# Nanobody substitutions against a Roseovarius DUF1488 protein

The target is a DUF1488 domain-containing protein from Roseovarius.

Target sequence: MIIRQFRFDDLRFSSDAEEHRAIAILTTDISTLCLMTSAKLQSDVPPASLAEALAEDALRQIRRMPEYRRQADAVQVAEDAPKEFQRAS

Starting nanobody (VHH), numbered sequentially along the chain: QLQLVESGGGLVQAGGSMRLSCAASGSISSYFMGWHRQAPGKQRELVAAILGGLIIYDDSVKGRFTISRDNTKNTVYLQMNSLKVEDTAVYYCARRNFGRYGGESYWGQGTQVTVSS

Predicted structure:
Amino acid sequence: MIIRQFRFDDLRFSSDAEEHRAIAILTTDISTLCLMTSAKLQSDVPPASLAEALAEDALRQIRRMPEYRRQADAVQVAEDAPKEFQRAS
Amino acid sequence: QLQLVESGGGLVQAGGSMRLSCAASGSISSYFMGWHRQAPGKQRELVAAILGGLIIYDDSVKGRFTISRDNTKNTVYLQMNSLKVEDTAVYYCARRNFGRYGGESYWGQGTQVTVSS
């Protein structure tokens, strides 16, 4: 699996859980994946740090799928020319 | 244990440029690599991160700093242009582990960047 794009939708913060949540939409060479991602960070966390944490949570979930759990390196992010991270609308 | 060694820091005049390097003792290709900085009396903050072709910048450095990597050398770079006094900090290279409850992140020793007016 080669991931070519990360996009996040419906970004929300829960003050009770001190948790950000978003729907990660990943464009891959095989399919499009939609995952619920979360990051336990303060409400005022910088947007860049939040984006990194949500992307890391998405990758963690994919690499734990039965198909990839024994071959985590089979999940790669495309090495194309560097592109800035696309944020949720 | 992965080791990360930063280099390239020093003293530079405001408006100047500087390039930082981070050499890794092992593979970096499957991980977010990043630069963080810590100014005196402040918390360490993310400056830029890279994973494959995916790049993240803090808003304060966008358009001035460029993160890149060389997979054949296991090395990450930070090109810093149009430097400001507020960019003065210790800059750390990091390989972040996944998730909030994931395993351990690896950090370099840091390199001092001082921007004088």
């Amino acid at each position: 699996m080669i991931i070519r794009q990360f996009r996040f939708d419906d970004l929300r913060f829960s003050s009770d859980a001190e948790e950000h949540r978003a729907i990660a939409i990943l464009t891959t060479d095989i399919s499009t994946l939609c995952l619920m991602t979360s990051a336990k960070l303060q409400s005022d966390v910088p947007p860049a740090s939040l984006a990194e944490a949500l992307a890391e949570d998405a990758l963690r979930q994919i690499r734990r799928m039965p198909e990839y759990r024994r071959q985590a390196d089979a999940v790669q992010v495309a090495e194309d020319a560097p592109k800035e991270f696309q944020r949720a609308s | 244990q992965l080791q990360l060694v930063e280099s390239g820091g020093g003293l530079v005049q405001a408006g100047g440029s500087m390039r930082l390097s981070c050499a890794a003792s092992g593979s970096i290709s499957s991980y977010f690599m990043g630069w963080h900085r810590q100014a005196p009396g402040k918390q360490r903050e993310l400056v830029a991160a890279i994973l494959g072709g995916l790049i993240i910048y803090d808003d304060s450095v966008k358009g001035r700093f460029t993160i890149s990597r060389d997979n054949t050398k296991n090395t990450v770079y930070l090109q810093m242009n149009s430097l400001k006094v507020e960019d003065t900090a210790v800059y750390y290279c990091a390989r972040r582990n996944f998730g909030r409850y994931g395993g351990e992140s690896y950090w370099g020793q840091g390199t001092q960047v001082t921007v004088s007016s």

All structures and outcomes here come from computed predictions of the complex, and none is measured.

Design 1. L51S/G52S/R96G ranks far worse than the starting design. Originally, L51 in CDR2 rests against target V77, G52 lies beside target residues 77–79, and R96 in CDR3 forms a salt bridge with target E52. The variant has no reliable modelled position on the target. Losing both a hydrophobic contact and a charge pair could explain this, but the three effects cannot be separated.

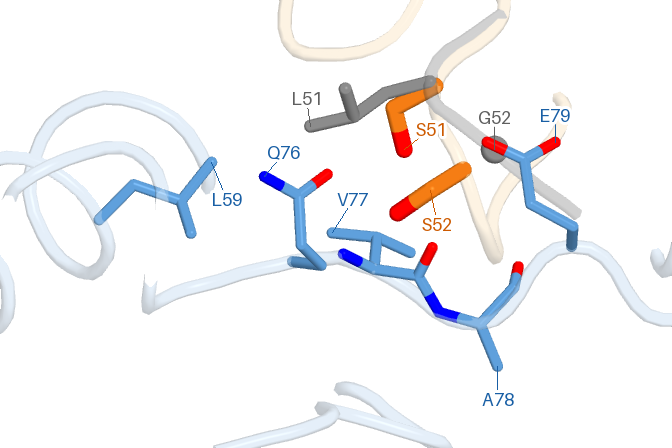
L51S and G52S laid onto the earlier pose near target V77, A78 and E79, with old side chains in gray, new ones in orange and target residues in blue. The close-ups each come from a single predicted structure, whose polar contacts are dashed; only those that persist from model to model count as bonds in the text.

Design 2. N97H leaves predicted binding about unchanged and is not kept. Asparagine and histidine at this CDR3 position both only graze target E56, so the side chain probably contributes little. Elsewhere, binder Y101 stops packing against target K40, at no evident cost.

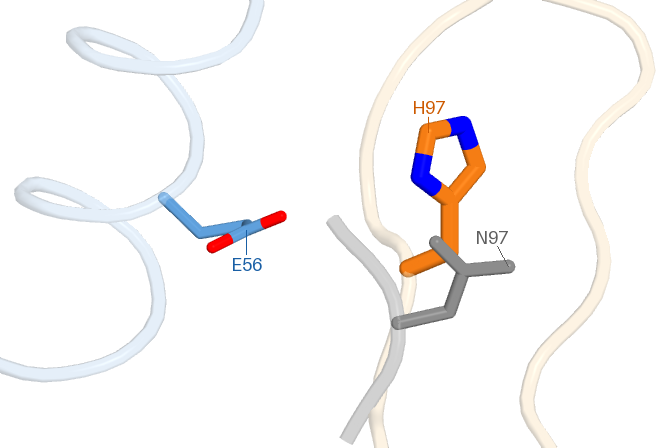
N97H beside target E56.

Design 3. G53K is a much poorer predicted binder. The backbone of this CDR2 glycine hydrogen-bonds to the backbones of target A78 and K83, whereas the lysine variant finds no dependable placement. Such pairing brings the chains close, and a long side chain may not fit the space or the loop shape it requires.

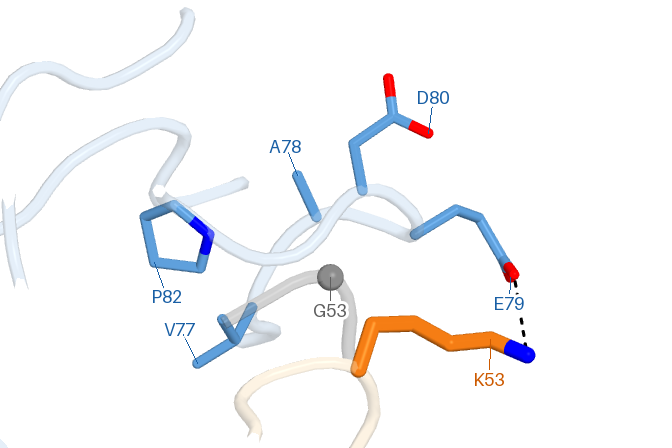
G53K with target V77, A78, E79, D80 and P82.

Design 4. D58W is computed to be strongly unfavorable. D58, at the end of CDR2, makes only glancing contact with target P46 and A48, yet with tryptophan the modelled complex becomes uncertain. Those light contacts do not explain so large an effect.

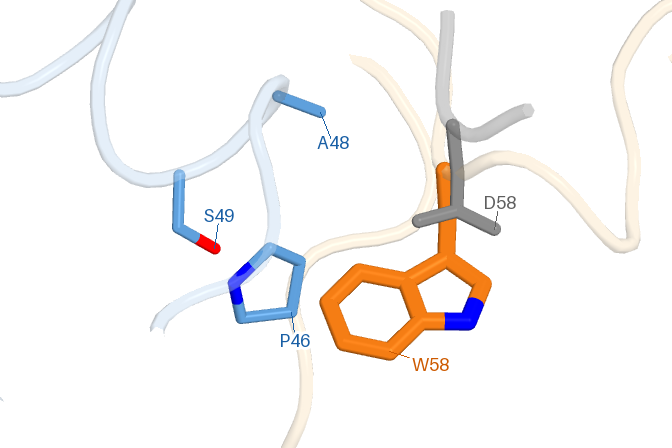
D58W near target P46, A48 and S49.

Design 5. With F32K, predicted binding is greatly reduced. F32 in CDR1 lies along a target helix, against E52, A55, E56 and L59. Lysine could in principle pair with the glutamates, but no convincing complex emerges. This patch seems to need a broad nonpolar group to cover the alanine, the leucine and the carbon stems of the acidic side chains.

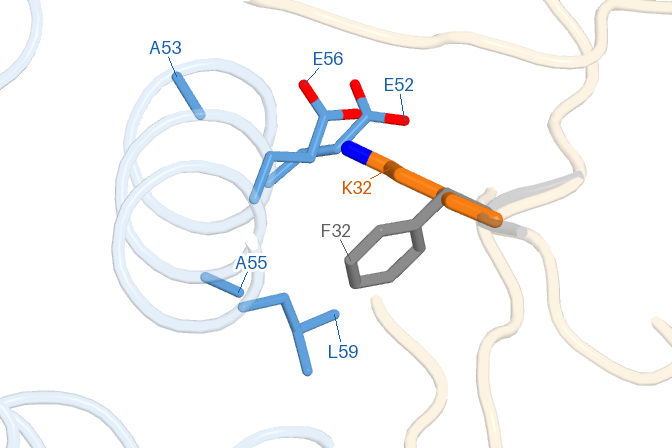
F32K laid onto the earlier pose beside target E52, A55, E56 and L59.

Design 6. L51W ranks far below the starting design, which is still the best design so far. Leucine makes a hydrophobic contact with target V77, while the tryptophan variant cannot be placed with confidence. Both side chains are nonpolar, so the likely problem is that the indole is too large for the site.

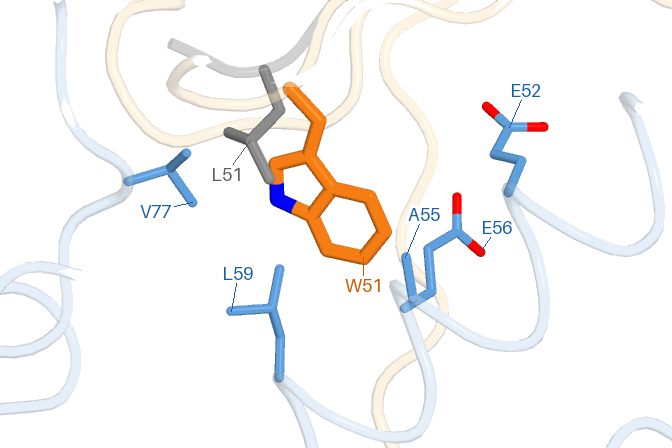
L51W laid onto the earlier pose among target A55, L59 and V77.

Design 7. R96Y is expected to hurt considerably. The arginine pairs with target E52 and leans on target E56, putting a positive charge against the acidic face of the helix. With tyrosine, the binding arrangement is unresolved. A rigid, neutral ring presumably replaces neither the charge nor the flexible reach of arginine.

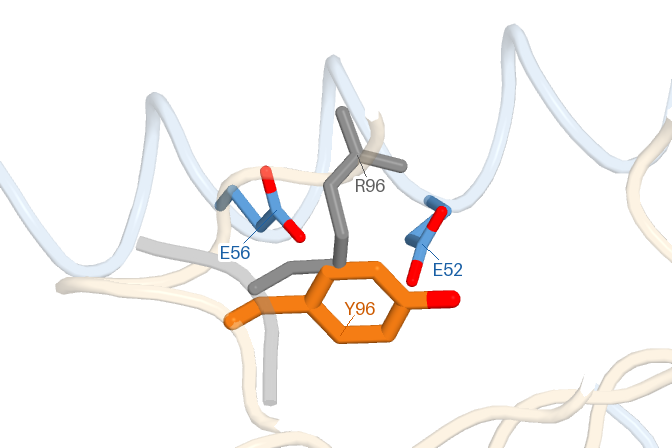
R96Y laid onto the earlier pose next to target E52 and E56.

Design 8. G99Y ranks about level with the best design so far and is not carried forward. This CDR3 glycine has no consistent partner on the target. Tyrosine reaches target A72, but binder Y101 loses its packing against target K40. The two changes may offset each other, or both contacts may matter little.

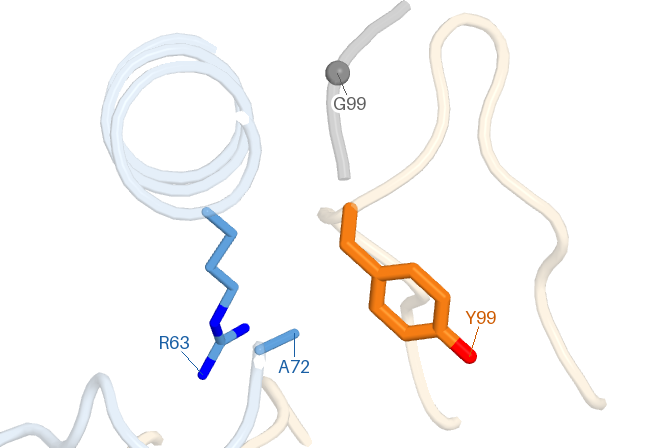
G99Y near target R63 and A72, with the old binder laid onto the new pose.

Design 9. Y57N/R96M/R100W is a far poorer predicted binder. Before the change, Y57 in CDR2 brushes target A48 and E84, R96 pairs with target E52, and R100 in CDR3 has no stable contact. Afterward there is no trustworthy model of the complex. Losing R96 is a plausible cause, given design 7, though either of the other substitutions may contribute.

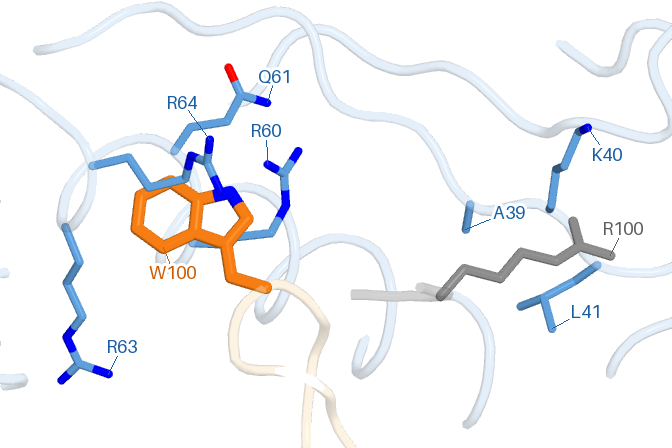
R100W laid onto the earlier pose near target K40, R60, Q61 and R64.

Design 10. I55E improves predicted binding and becomes the best design so far. The CDR2 isoleucine sits against target P82, and its backbone pairs with those of target K83 and F85. Glutamate keeps the backbone bond to K83 and now packs against that lysine, giving up the other contacts. A negative side chain plausibly suits this positive neighbor, although no salt bridge is modelled. The interface also shifts: binder L54 gains packing with target V77 and A81, and binder F98 with target E52, while binder R96 loses its salt bridge and Y101 its packing against target K40.

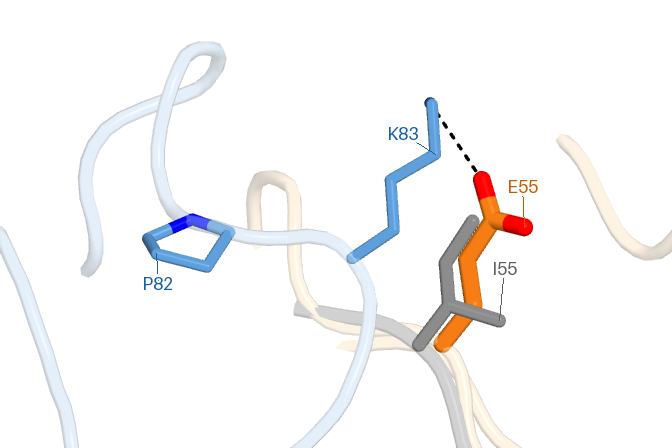
I55E beside target P82 and K83.

Design 11. L51I/G52H/G53W, added to I55E, is computed to be highly unfavorable. In the parent, L51 touches target L59 and V77, G52 skirts target residues 77–79, and G53 pairs with the backbone of target A78. The variant has no well-defined pose. Putting rings in place of both glycines probably crowds this close approach, though no single substitution can be blamed.

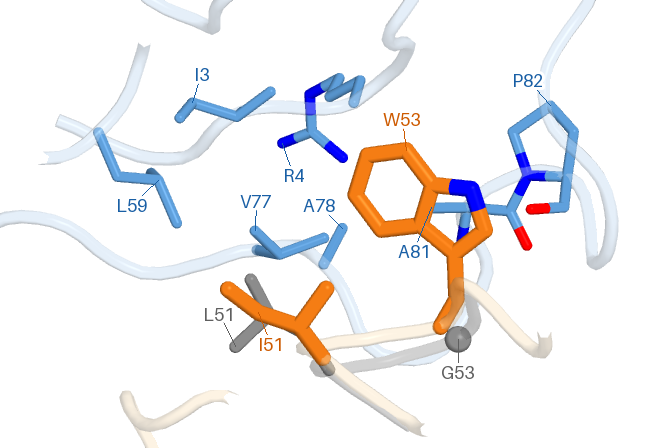
G53W and L51I laid onto the earlier pose near target L59, V77, A78 and P82.

Design 12. A49Y sharply reduces predicted binding. The methyl group of A49, at the start of CDR2, sits against target E52, and with tyrosine the nanobody no longer docks convincingly. Where a side chain as short as alanine already reaches the target helix, an aromatic ring probably holds the two surfaces apart.

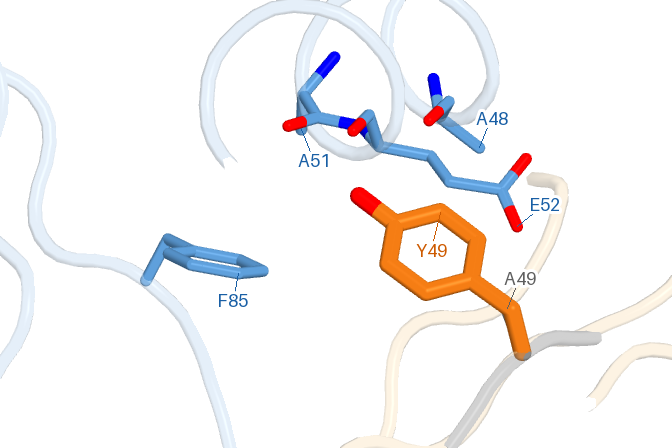
A49Y laid onto the earlier pose among target A48, A51, E52 and F85.

Design 13. S30Q is computed to be roughly neutral, so serine stays. Both residues at this CDR1 position hydrogen-bond through their backbone to target R63. Glutamine trades serine's packing with target D73 and hydrogen bond to target Q76 for packing against Q76. Meanwhile, binder R96 regains its salt bridge with target E52 and packs against E52 and E56, while binder F98 lets go of target E52 and A53. The backbone bond needs no particular side chain, which may explain why this swap is tolerated.

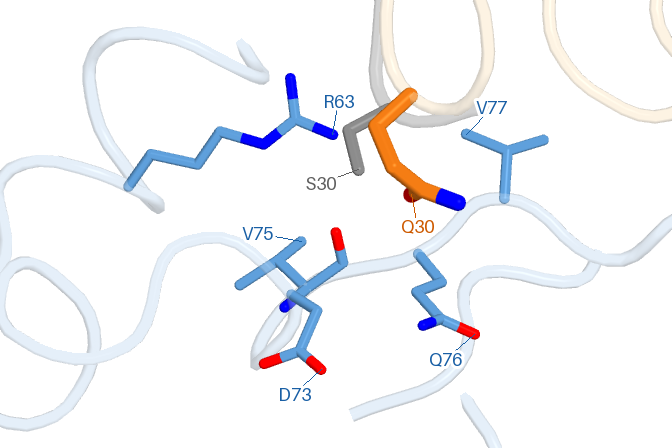
S30Q with target R63, D73 and Q76.

Design 14. S30V/I56N/F98K ranks far worse than the best design so far. Valine removes the hydroxyl of S30, which bonds to target Q76. Asparagine puts a polar group where I56 in CDR2 nestles among target A48, A51, E52 and F85, and lysine replaces the CDR3 ring lying on target E52, A53 and E56. No reliable complex is predicted. Lost hydrophobic packing is a reasonable explanation, but each substitution's share is unknown.

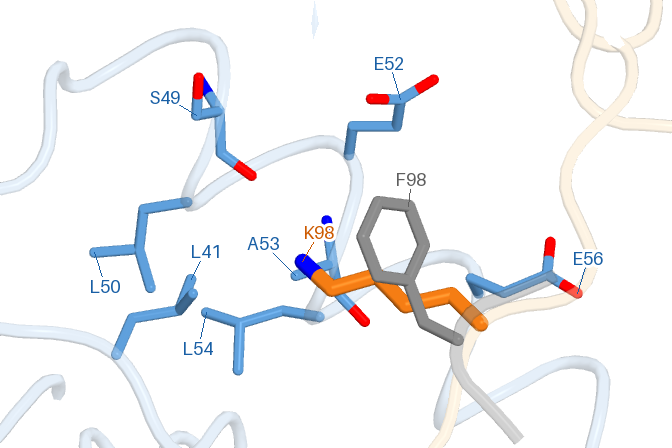
F98K laid onto the earlier pose near target E52, A53 and E56.

Design 15. L54V/Y57F/F98L is a better predicted binder, and all three substitutions join I55E in the best design so far. In CDR2, V54 keeps leucine's contacts with target F6 and F85 but not those with V77 and A81, and F57 skims target A48 just as tyrosine does. In CDR3, L98 stays on target A53 and E56 and leaves E52. Binder I56 also loses contact with target A51. The new side chains are all nonpolar and a little smaller, but the contacts do not account for the gain or show which substitution provides it.

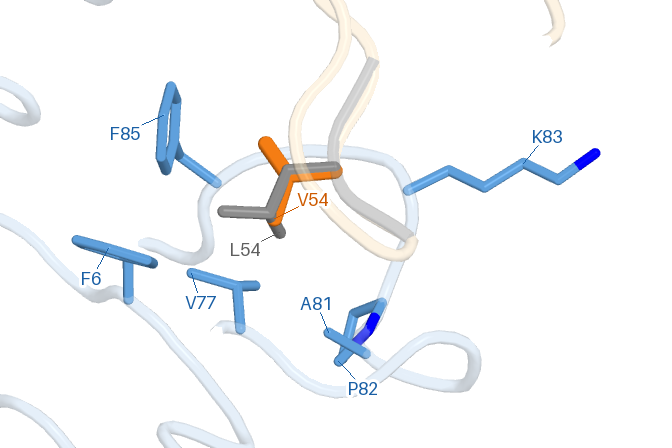
L54V among target F6, V77, A81 and F85.

Design 16. G52N is expected to hurt badly. Glycine only lightly contacts target V77, A78 and E79, yet asparagine alone leaves the nanobody without a credible position. Position 52 may lack room for a side chain, or need a backbone shape that favors glycine. Either reading also fits designs 1 and 11, which carry serine and histidine here.

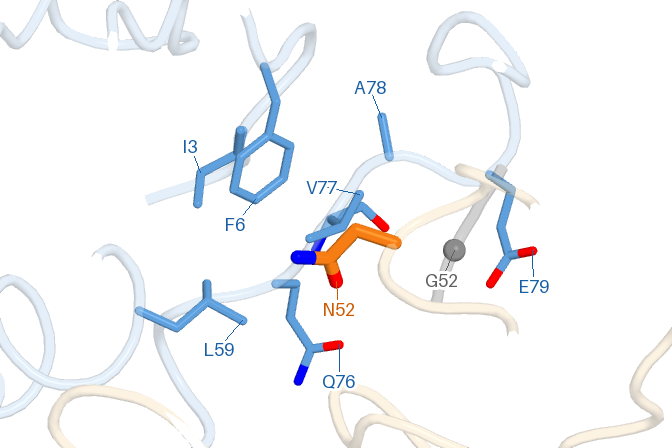
G52N laid onto the earlier pose beside target V77, A78 and E79.

Design 17. For E55K/R96D/G99F, predicted binding is greatly reduced. In the parent, E55 lies against target K83, R96 is loosely beside target E52 and E56, and G99 grazes target A53, E56 and D57. The variant's placement is uncertain. Both charge reversals put like charges together, so repulsion is a likely contributor, while the effect of the added phenylalanine cannot be isolated.

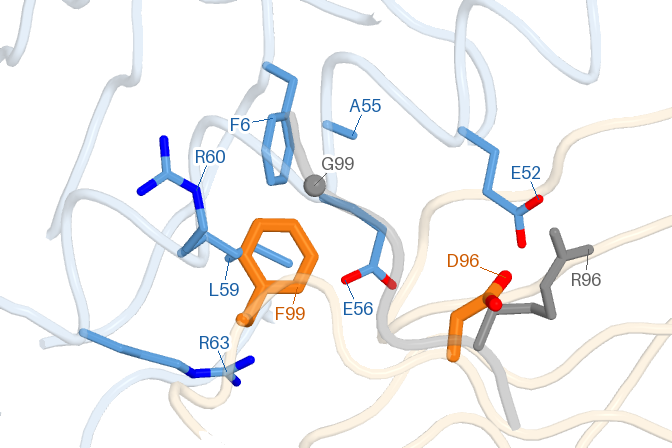
G99F and R96D laid onto the earlier pose near target E52, E56, L59 and R60.

Design 18. L98S ranks better and is kept. Leucine rests on target A53 and E56, whereas serine sits farther along the helix, against L59 and R63. Its backbone hydrogen-bonds to target E56 and to the backbone of R60, and it makes a further hydrogen bond to R63. CDR1 adjusts too: binder Y31 gains packing with target R63 and a hydrogen bond to D73, and binder S30 exchanges its bond to target Q76 for one to the D73 backbone. A small polar residue may let CDR3 settle close enough for its main chain to take part.

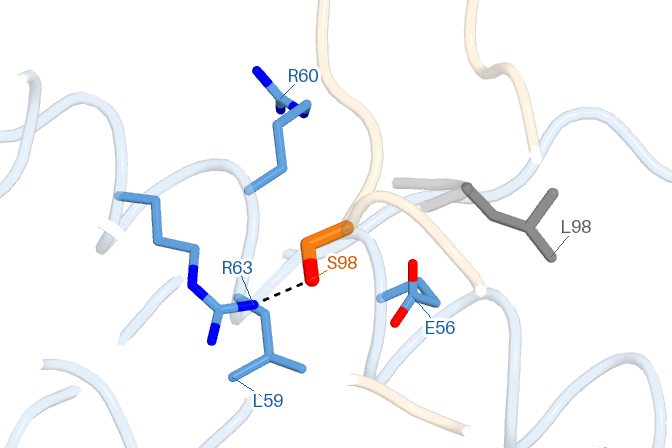
L98S with target E56, L59, R60 and R63, the old binder laid onto the new pose.

Design 18 is the best overall. It carries L54V/I55E/Y57F/F98S relative to the start, is a far better predicted binder, and has a confidently modelled interface.

Final sequence: QLQLVESGGGLVQAGGSMRLSCAASGSISSYFMGWHRQAPGKQRELVAAILGGVEIFDDSVKGRFTISRDNTKNTVYLQMNSLKVEDTAVYYCARRNSGRYGGESYWGQGTQVTVSS

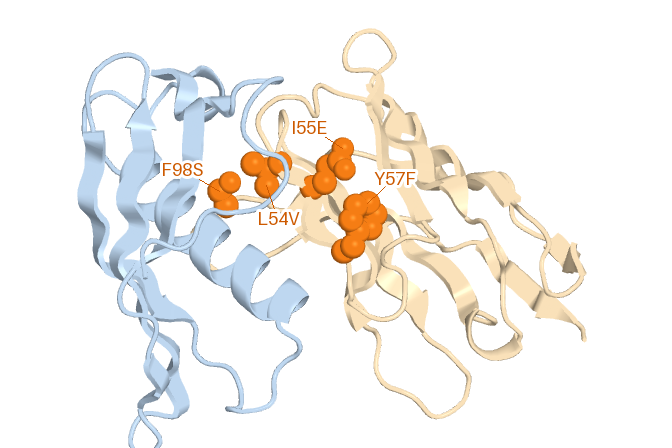
The whole final complex, with the target in pale blue, the binder in pale orange and the side chains that differ from the start as orange spheres.

The predictions favor a binder that covers the target helix from A48 to R63 with nonpolar side chains of fitting size, supported by polar contacts. Binder F32 lies on target A55, E56 and L59, while I56 and framework L46 cover target A48 and E52. Binder R96 pairs with target E52 in the final model. That salt bridge comes and goes among well-ranked designs, but every design that replaces the arginine ranks far worse. At binder position 98, hydrogen-bonding serine is preferred to leucine, and it joins S30 and Y31 around target R63.

Along the target segment from V77 to F85, the predictions favor a compact CDR2 that can pair backbone to backbone. This means leucine at binder position 51 against target V77, glycines at 52 and 53, a modest hydrophobic residue at 54 against target F85, and glutamate at 55 beside target K83.

The predictions disfavor side chains in place of either glycine, large aromatics at binder positions 49, 51 and 58, and lysine at 32. Charge reversals at 55 and 96 and a polar residue at 56 also look unfavorable, though these appear only alongside other substitutions. S30Q, N97H and G99Y are tolerated but bring no predicted gain.